# Redesigning a nanobody against a thermonuclease family protein

The target was a thermonuclease family protein from Hyphomicrobiales.

Target sequence: MPICNHGRRINCVVDGDTIWVDGEKIRLDSINAPEVQGRCDRERVLAARATERLSGLLSADAFEIARKGKDRYDRTLARVTISGRDVGTTLIGEGLAHAWHGQKRSWCSGP

Starting nanobody, numbered sequentially along the chain: QVQLVESGGGLVQAGGSLTLSCVASGRTDSINAMGWFRQAPGKEREFVAAISRSGKRTNYADSVKGRFTISRDDAKNTVYLQMNSLKPEETAVYYCAAYGVYGRRLRNLKPKYWGQGTQVTVSS

Computed backbone of the complex, before any changes:
């Protein structure tokens, strides 16, 4: 699935936790990816990597979308799986997203 | 836990038209596309047409292009198959199908849910 550009968004990846599928805007449930316009260079670099990785994962022939409702911004909250594996879990395991626990974790703070 | 209920089958003369309907109910949040297959006596079930959840992508079997039109009522979880210029060889049981996965080519995907079928008989 290509990364979104300036055109009409139908099937594309916005960033590490947001995609368009068939004209539907989907937010990956229970994760937070780094912001493309993040506050530091590390966050912006990780955001590009997360976006590219999600684009690559969704180039599979088929994937499942399990919809869980809509958020305040009318985005569909969903789990997306490929052959039974949640893409959100893959991104977390590769350090390209954080599990959502009620607060955003910083990408810019060191250990 | 998706149920599919077809309607609109029957007897029609060659060259005639029929509209099939299929209503989806239950856990429809897992449906990413819907479509139609048909099975003539002694033949394998074959793909006829499919439409994406949004209604923006359609696929047709080559044998029905230009004569059949698939459409979707987003509010009712209902798909329709308008069949025009029917031929006797299109006599078959027509099955509604629903897809659990999103994919690039709907006709290459395996449906997850099936209806019980509706008989279409085209007389010469």
């Amino acid at each position: 699935m290509p990364i979104c550009n300036h055109g009409r968004r139908i099937n594309c990846v916005v960033d590490g936790d947001t995609i368009w599928v068939d004209g539907e805007k989907i937010r990956l449930d229970s994760i937070n990816a780094p912001e493309v316009q993040g506050r530091c260079d590390r966050e912006r670099v990780l955001a590009a990597r997360a976006t590219e990785r999600l684009s690559g994962l969704l180039s599979a022939d088929a994937f499942e979308i399990a919809r869980k409702g809509k958020d305040r911004y009318d985005r569909t909250l969903a789990r997306v799986t490929i052959s039974g594996r949640d893409v959100g879990t893959t991104l977390i395991g590769e350090g390209l997203a954080h599990a959502w626990h009620g607060q955003k974790r910083s990408w810019c703070s060191g250990p | 836990q998706v149920q599919l209920v077809e309607s609109g089958g029957g007897l029609v003369q060659a060259g005639g038209s029929l509209t099939l309907s299929c209503v989806a109910s239950g856990r429809t949040d897992s449906i990413n596309a819907m479509g139609w297959f048909r099975q003539a006596p002694g033949k394998e079930r074959e793909f006829v047409a499919a439409i994406s959840r949004s209604g923006k992508r359609t696929n047709y079997a080559d044998s029905v292009k230009g004569r059949f039109t698939i459409s979707r009522d987003d509010a009712k979880n209902t798909v329709y198959l308008q069949m025009n210029s029917l031929k006797p060889e299109e006599t078959a049981v027509y099955y509604c199908a629903a897809y659990g996965v999103y994919g690039r080519r709907l006709r290459n995907l395996k449906p997850k849910y099936w209806g019980q079928g509706t008989q279409v008989t085209v007389s010469s």

All structures, and every judgment of whether a change raised, lowered or preserved binding, were computed rather than measured.

## 1. D29→Y, S30→Y and N32→D

Should these CDR1 changes be adopted, the prediction ran, the target would be held more weakly than by the starting nanobody. The binder's N32 and the backbone of its D29 had hydrogen-bonded to target R67, while S30 grazed target I65. The variant could not be placed reliably, so any pairing of the new aspartate with that arginine remained unknown.

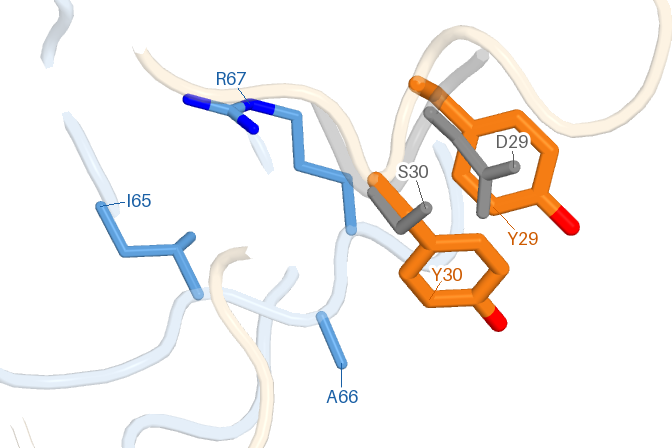
D29→Y and S30→Y near target I65, A66 and R67, with the variant laid onto the earlier pose, old side chains in gray, new ones in orange and target residues in blue. Here and below, any dashes link polar atoms that lie close in one sampled model; some don't hold up in repeat predictions, and the text doesn't count them.

## 2. G100→E and R105→I

Under these CDR3 changes, the modelled interface became weaker. Binder G100 had lightly touched target E64, and R105 had no steady partner. No dependable pose emerged to show how either replacement behaved.

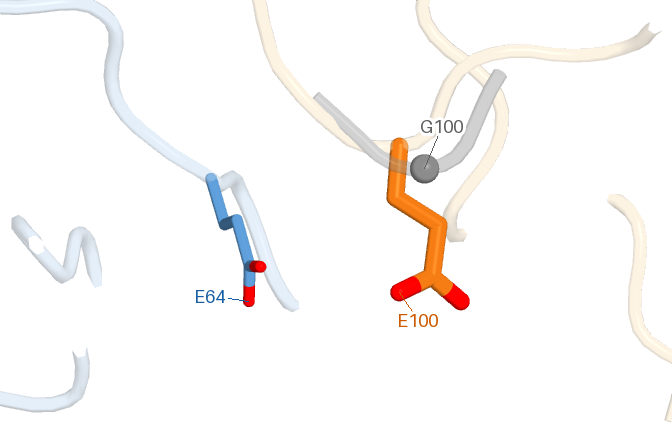
G100→E beside target E64.

## 3. V101→N, Y102→E and G103→L

This variant, set against the starting design, was a weaker predicted binder. Binder V101 had rested on target A62, F63 and E64, with G103 brushing D61 and A62. Y102 had lain against target N11, V21, D22 and F63, hydrogen-bonding to N11 and pairing backbones with F63. The new arrangement was uncertain, but polar replacements plausibly suited this partly hydrophobic patch poorly.

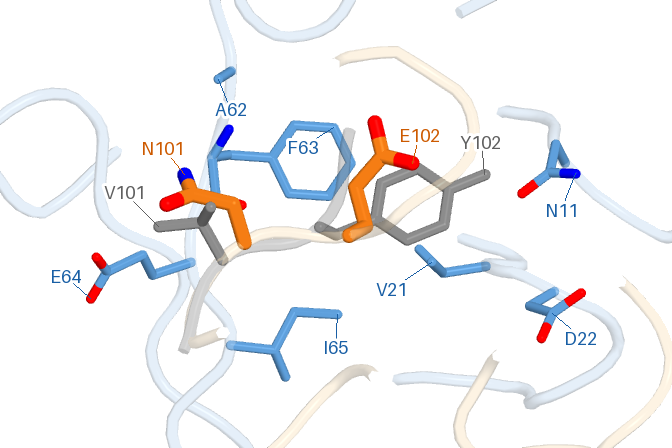
Y102→E and V101→N among target N11, V21, D22, A62, F63 and E64.

## 4. G100→Y, V101→L and Y102→G

With these changes, the target was expected to be held more weakly, and no convincing pose was found. Glycine removed the ring that had covered target V21 and F63. Added bulk at binder positions 100 and 101, near target E64, may have failed to compensate or done harm of its own.

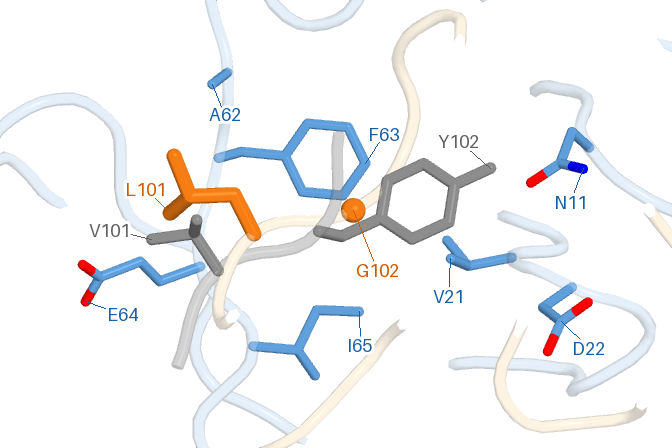
Y102→G and V101→L near target V21, D22, A62, F63 and E64.

## 5. L109→N

Under L109→N, the computed interface weakened. The leucine had only skimmed target A62, yet the variant had no reliable placement. So faint a contact did not explain the result.

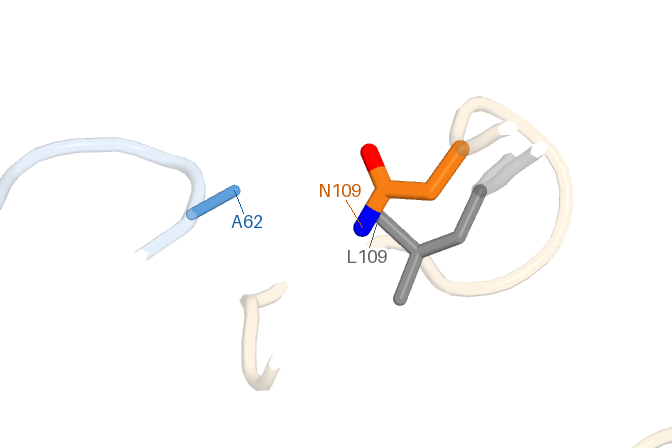
L109→N beside target A62.

## 6. D29→R and R57→Y

This variant was predicted to bind about as well as the starting design. Binder R29 kept the backbone hydrogen bond to target R67, a bond that needs no particular side chain. Where R57 had grazed target D22, Y57 lay against I10, N11 and D22 and hydrogen-bonded to N11. However, binder S54 lost its bond to the backbone of target D22. Gains and losses may have cancelled, and neither change was kept.

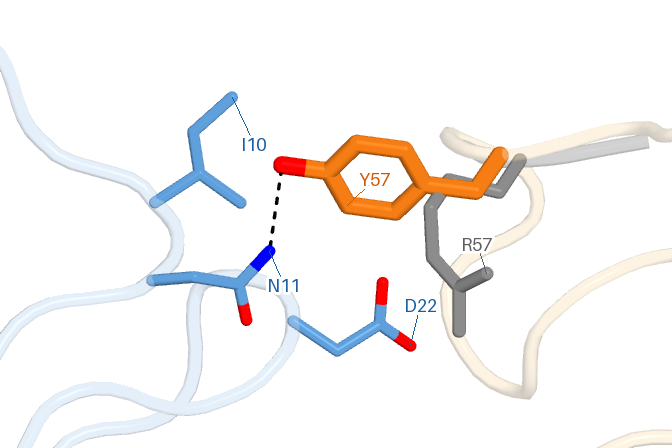
R57→Y with target I10, N11 and D22.

## 7. S52→T, G55→Y and G100→S

With these changes adopted, the target was predicted to be held more tightly. Binder G55 had lacked a steady contact, whereas Y55 settled against target I10 and D22 and paired backbones with D22. T52 touched that aspartate without the hydrogen bond serine had made, and S100 only brushed target E64 and I65.

Binder S54 also lost its hydrogen bonds to target D22, and V101 its contact with target F63. The tyrosine's broad surface perhaps outweighed these losses, though it was not tested alone. All three changes were carried forward.

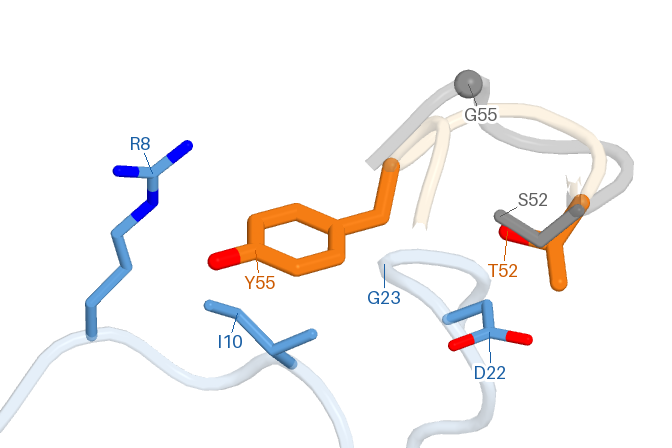
G55→Y and S52→T near target R8, I10, D22 and G23, with the old binder laid onto the new pose.

## 8. N32→E and Y102→I

Under this pair, the modelled interface became much stronger. Binder E32 turned a hydrogen bond with target R67 into a salt bridge, offering the arginine an opposite charge. I102 gave up the tyrosine's contacts with target M1 and N11 but still lay against V21, D22 and F63, keeping the backbone bond to F63.

In CDR2, R57 lost a salt bridge to target D22, while T52 and the backbones of R53 and S54 gained hydrogen bonds to it. Both the new charge pair and this closer cradling of the aspartate may have helped. The variant became the best design so far.

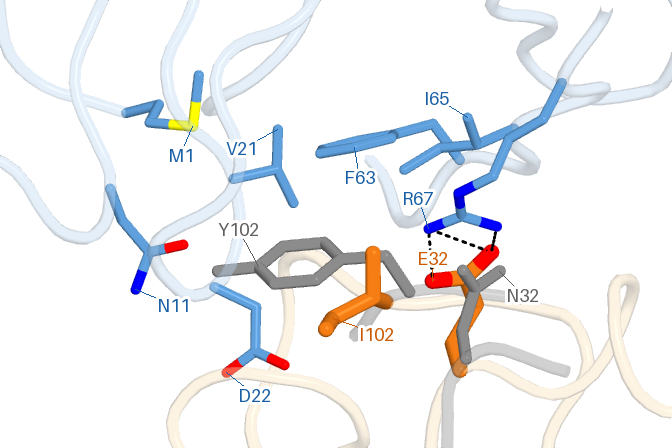
Y102→I and N32→E with target M1, N11, V21, D22, F63 and R67.

## 9. R53→Y, Y55→R and I102→V

Set against the best design so far, this variant was a far weaker predicted binder, with no trustworthy pose. Replacing binder R53 removed a positive charge close to target R67, but R55 introduced one where tyrosine had hydrogen-bonded to target R8. Valine also offered less surface to target V21 and F63. These effects could not be separated.

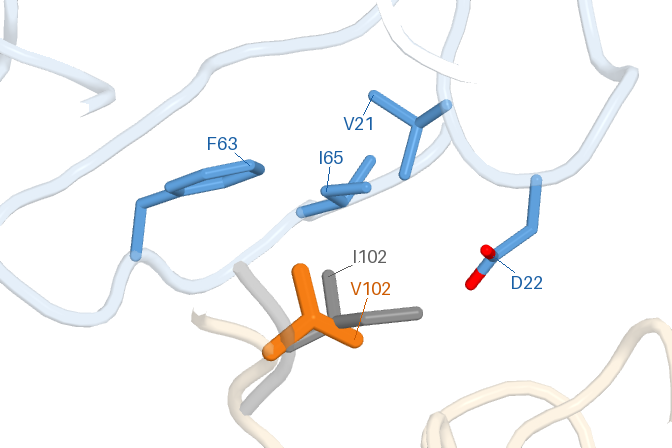
I102→V near target V21, D22, F63 and I65.

## 10. S100→R

Were S100→R adopted, the target would be held much more weakly, according to the prediction. The serine had scarcely touched target F63 and E64, and arginine formed a salt bridge with E64. Binder R57 also regained its bridge to target D22. Yet the backbones of binder R53 and S54 let go of D22, and Y55 lost its hydrogen bond to target R8. The long side chain may have shifted the binder, costing more in CDR2 than the salt bridges repaid.

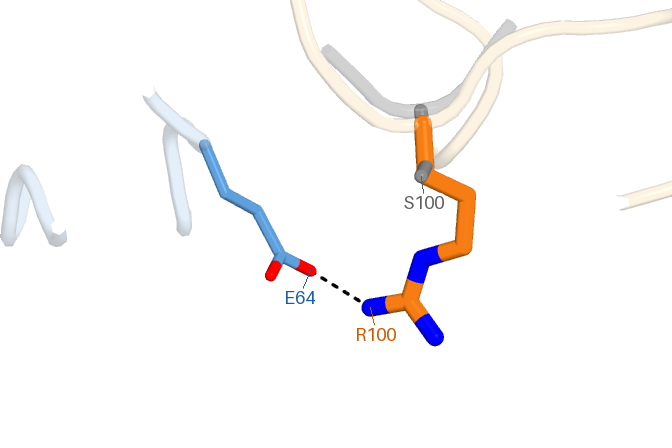
S100→R beside target E64.

## 11. Y55→F, S100→E and R104→D

Under these changes, the computed interface became far weaker and its geometry uncertain. Phenylalanine lacked the hydroxyl with which binder Y55 could bond to target R8. Binder R104 had hydrogen-bonded to the backbone of target A60 and rested on D61 and A62. New acids near target D61 and E64 may have added repulsion.

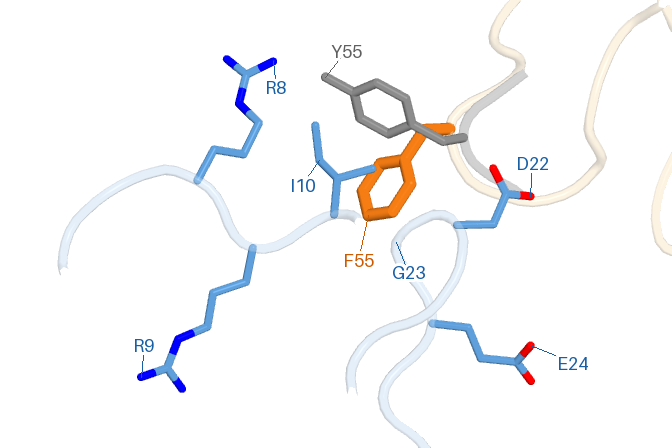
Y55→F near target R8, I10 and D22, with the variant laid onto the earlier pose.

## 12. S100→D and I102→F

This variant was predicted to bind about as well as the best design so far. Binder F102 preserved isoleucine's contacts and also reached target N11, while D100 sat close to the like-charged target E64. Binder V101 lost its packing against E64, and Y55 and R104 lost hydrogen bonds to target R8 and A60, respectively. The larger ring may have offset those costs. Neither change was kept.

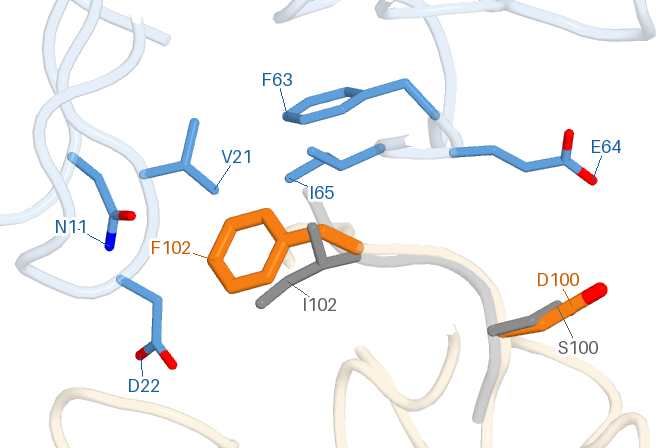
I102→F and S100→D with target N11, V21, D22, F63 and E64.

## 13. D29→N and Y55→R

With this pair, the target was expected to be held far more weakly. Binder position 29 grazed target R67 both before and after. R55, however, kept none of the tyrosine's steady contacts with target R8, I10 and D22. Target D22 also lost its bonds to the backbones of binder R53 and S54, and its packing with I102. This suggested position 55 as the likelier cause, perhaps through repulsion from target R8.

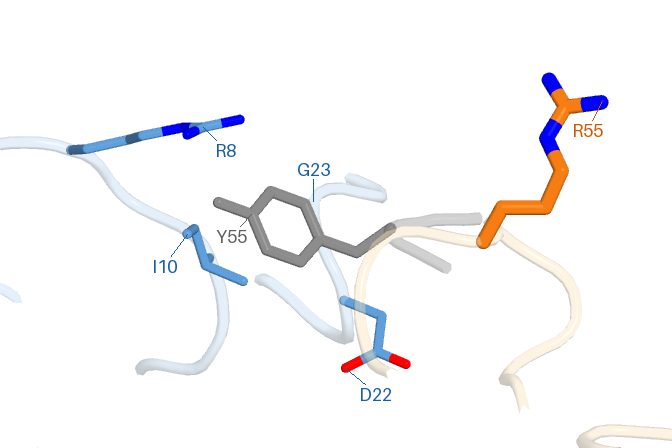
Y55→R near target R8, I10, D22 and G23.

## 14. T52→L, S100→G and I102→M

Under these changes, the predicted interface weakened greatly, and no pose could be trusted. Leucine could not reproduce threonine's hydrogen bonding to target D22. Glycine and methionine may also have loosened CDR3 beside target F63, but no change could be singled out.

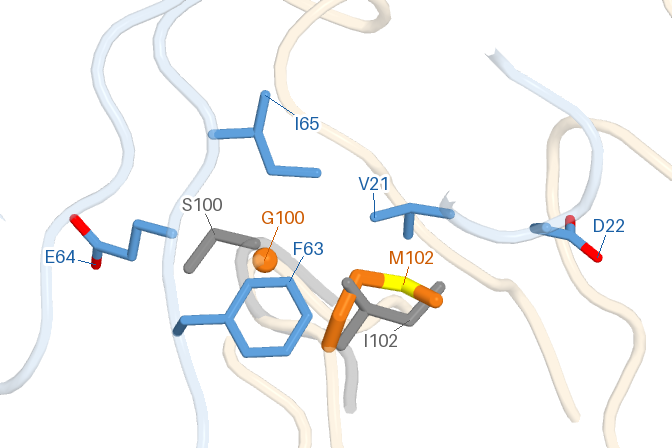
I102→M and S100→G near target V21, D22, F63 and E64.

## 15. R57→S

The R57→S variant, set against the best design so far, was a stronger predicted binder and was carried forward. The arginine had only brushed target N11, and serine only brushed target D22, so direct contacts did not explain the gain. One possibility was that a small residue left more room for CDR2 to settle around the aspartate.

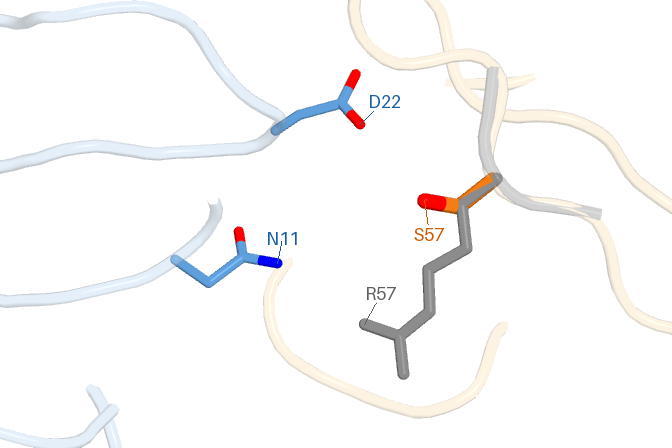
R57→S beside target N11 and D22.

## 16. R53→Y, Y55→F and G103→M

With these changes, the target was predicted to be held much more weakly, and the binder could not be placed reliably. Binder R53 had lain against target R67 despite their like charges. F55 again lacked a hydroxyl for target R8, and methionine added bulk where G103 had skimmed target L58 and F63. Any of these could have contributed.

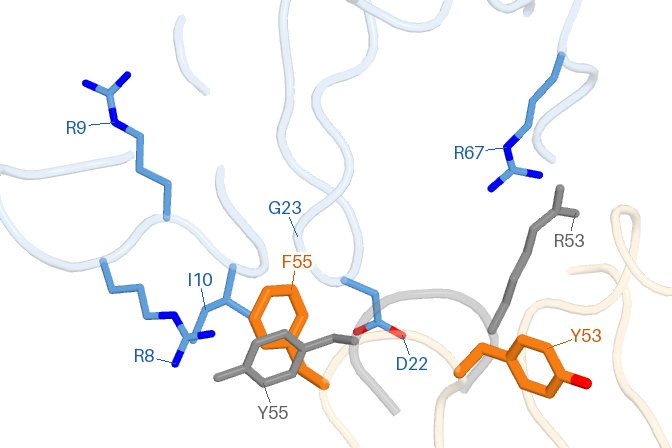
Y55→F and R53→Y near target R8, I10, D22 and R67.

## What the predictions favored

The best design overall came from step 15 and carried N32→E, S52→T, G55→Y, R57→S, G100→S and Y102→I. Its interface was modelled with confidence, and its predicted binding was far better than at the start.

Final sequence: QVQLVESGGGLVQAGGSLTLSCVASGRTDSIEAMGWFRQAPGKEREFVAAITRSYKSTNYADSVKGRFTISRDDAKNTVYLQMNSLKPEETAVYYCAAYSVIGRRLRNLKPKYWGQGTQVTVSS

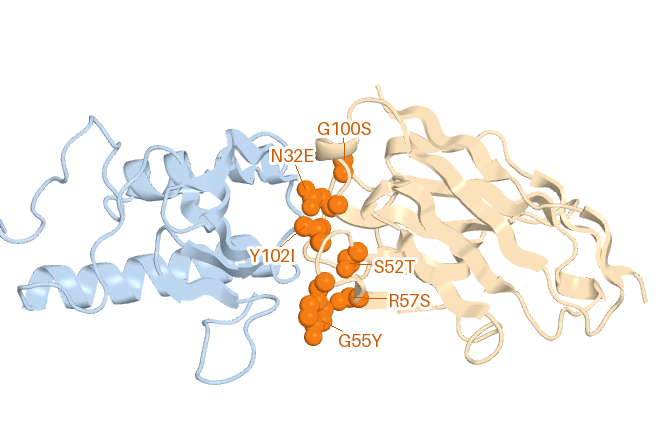
The whole final complex, with the target in pale blue, the binder in pale orange and side chains that differ from the start as orange spheres.

The predictions favored a glutamate at binder position 32 facing target R67, and a CDR2 that surrounded target D22 with hydrogen bonds from T52 and the backbone of residues 53 to 55. They favored tyrosine at 55, whose ring and hydroxyl suited target I10 and R8, and a small serine at 57, the only improvement isolated as a single change.

In CDR3, they favored serine at 100 and hydrophobic residues over the patch around target F63: valine at 101, and isoleucine or possibly phenylalanine at 102, paired backbone to backbone with F63. Binder R104 bonded to the backbone of target S59 and A60, and L109 rested on target A62.

The clearest changes to avoid were arginine at binder position 100 and asparagine at 109. Replacing Y55, or putting glutamate or glycine at 102, also fared poorly, though only in combination with other changes. Even a new salt bridge was a poor predicted trade when it came with the loss of CDR2's hydrogen bonds to target D22 and R8.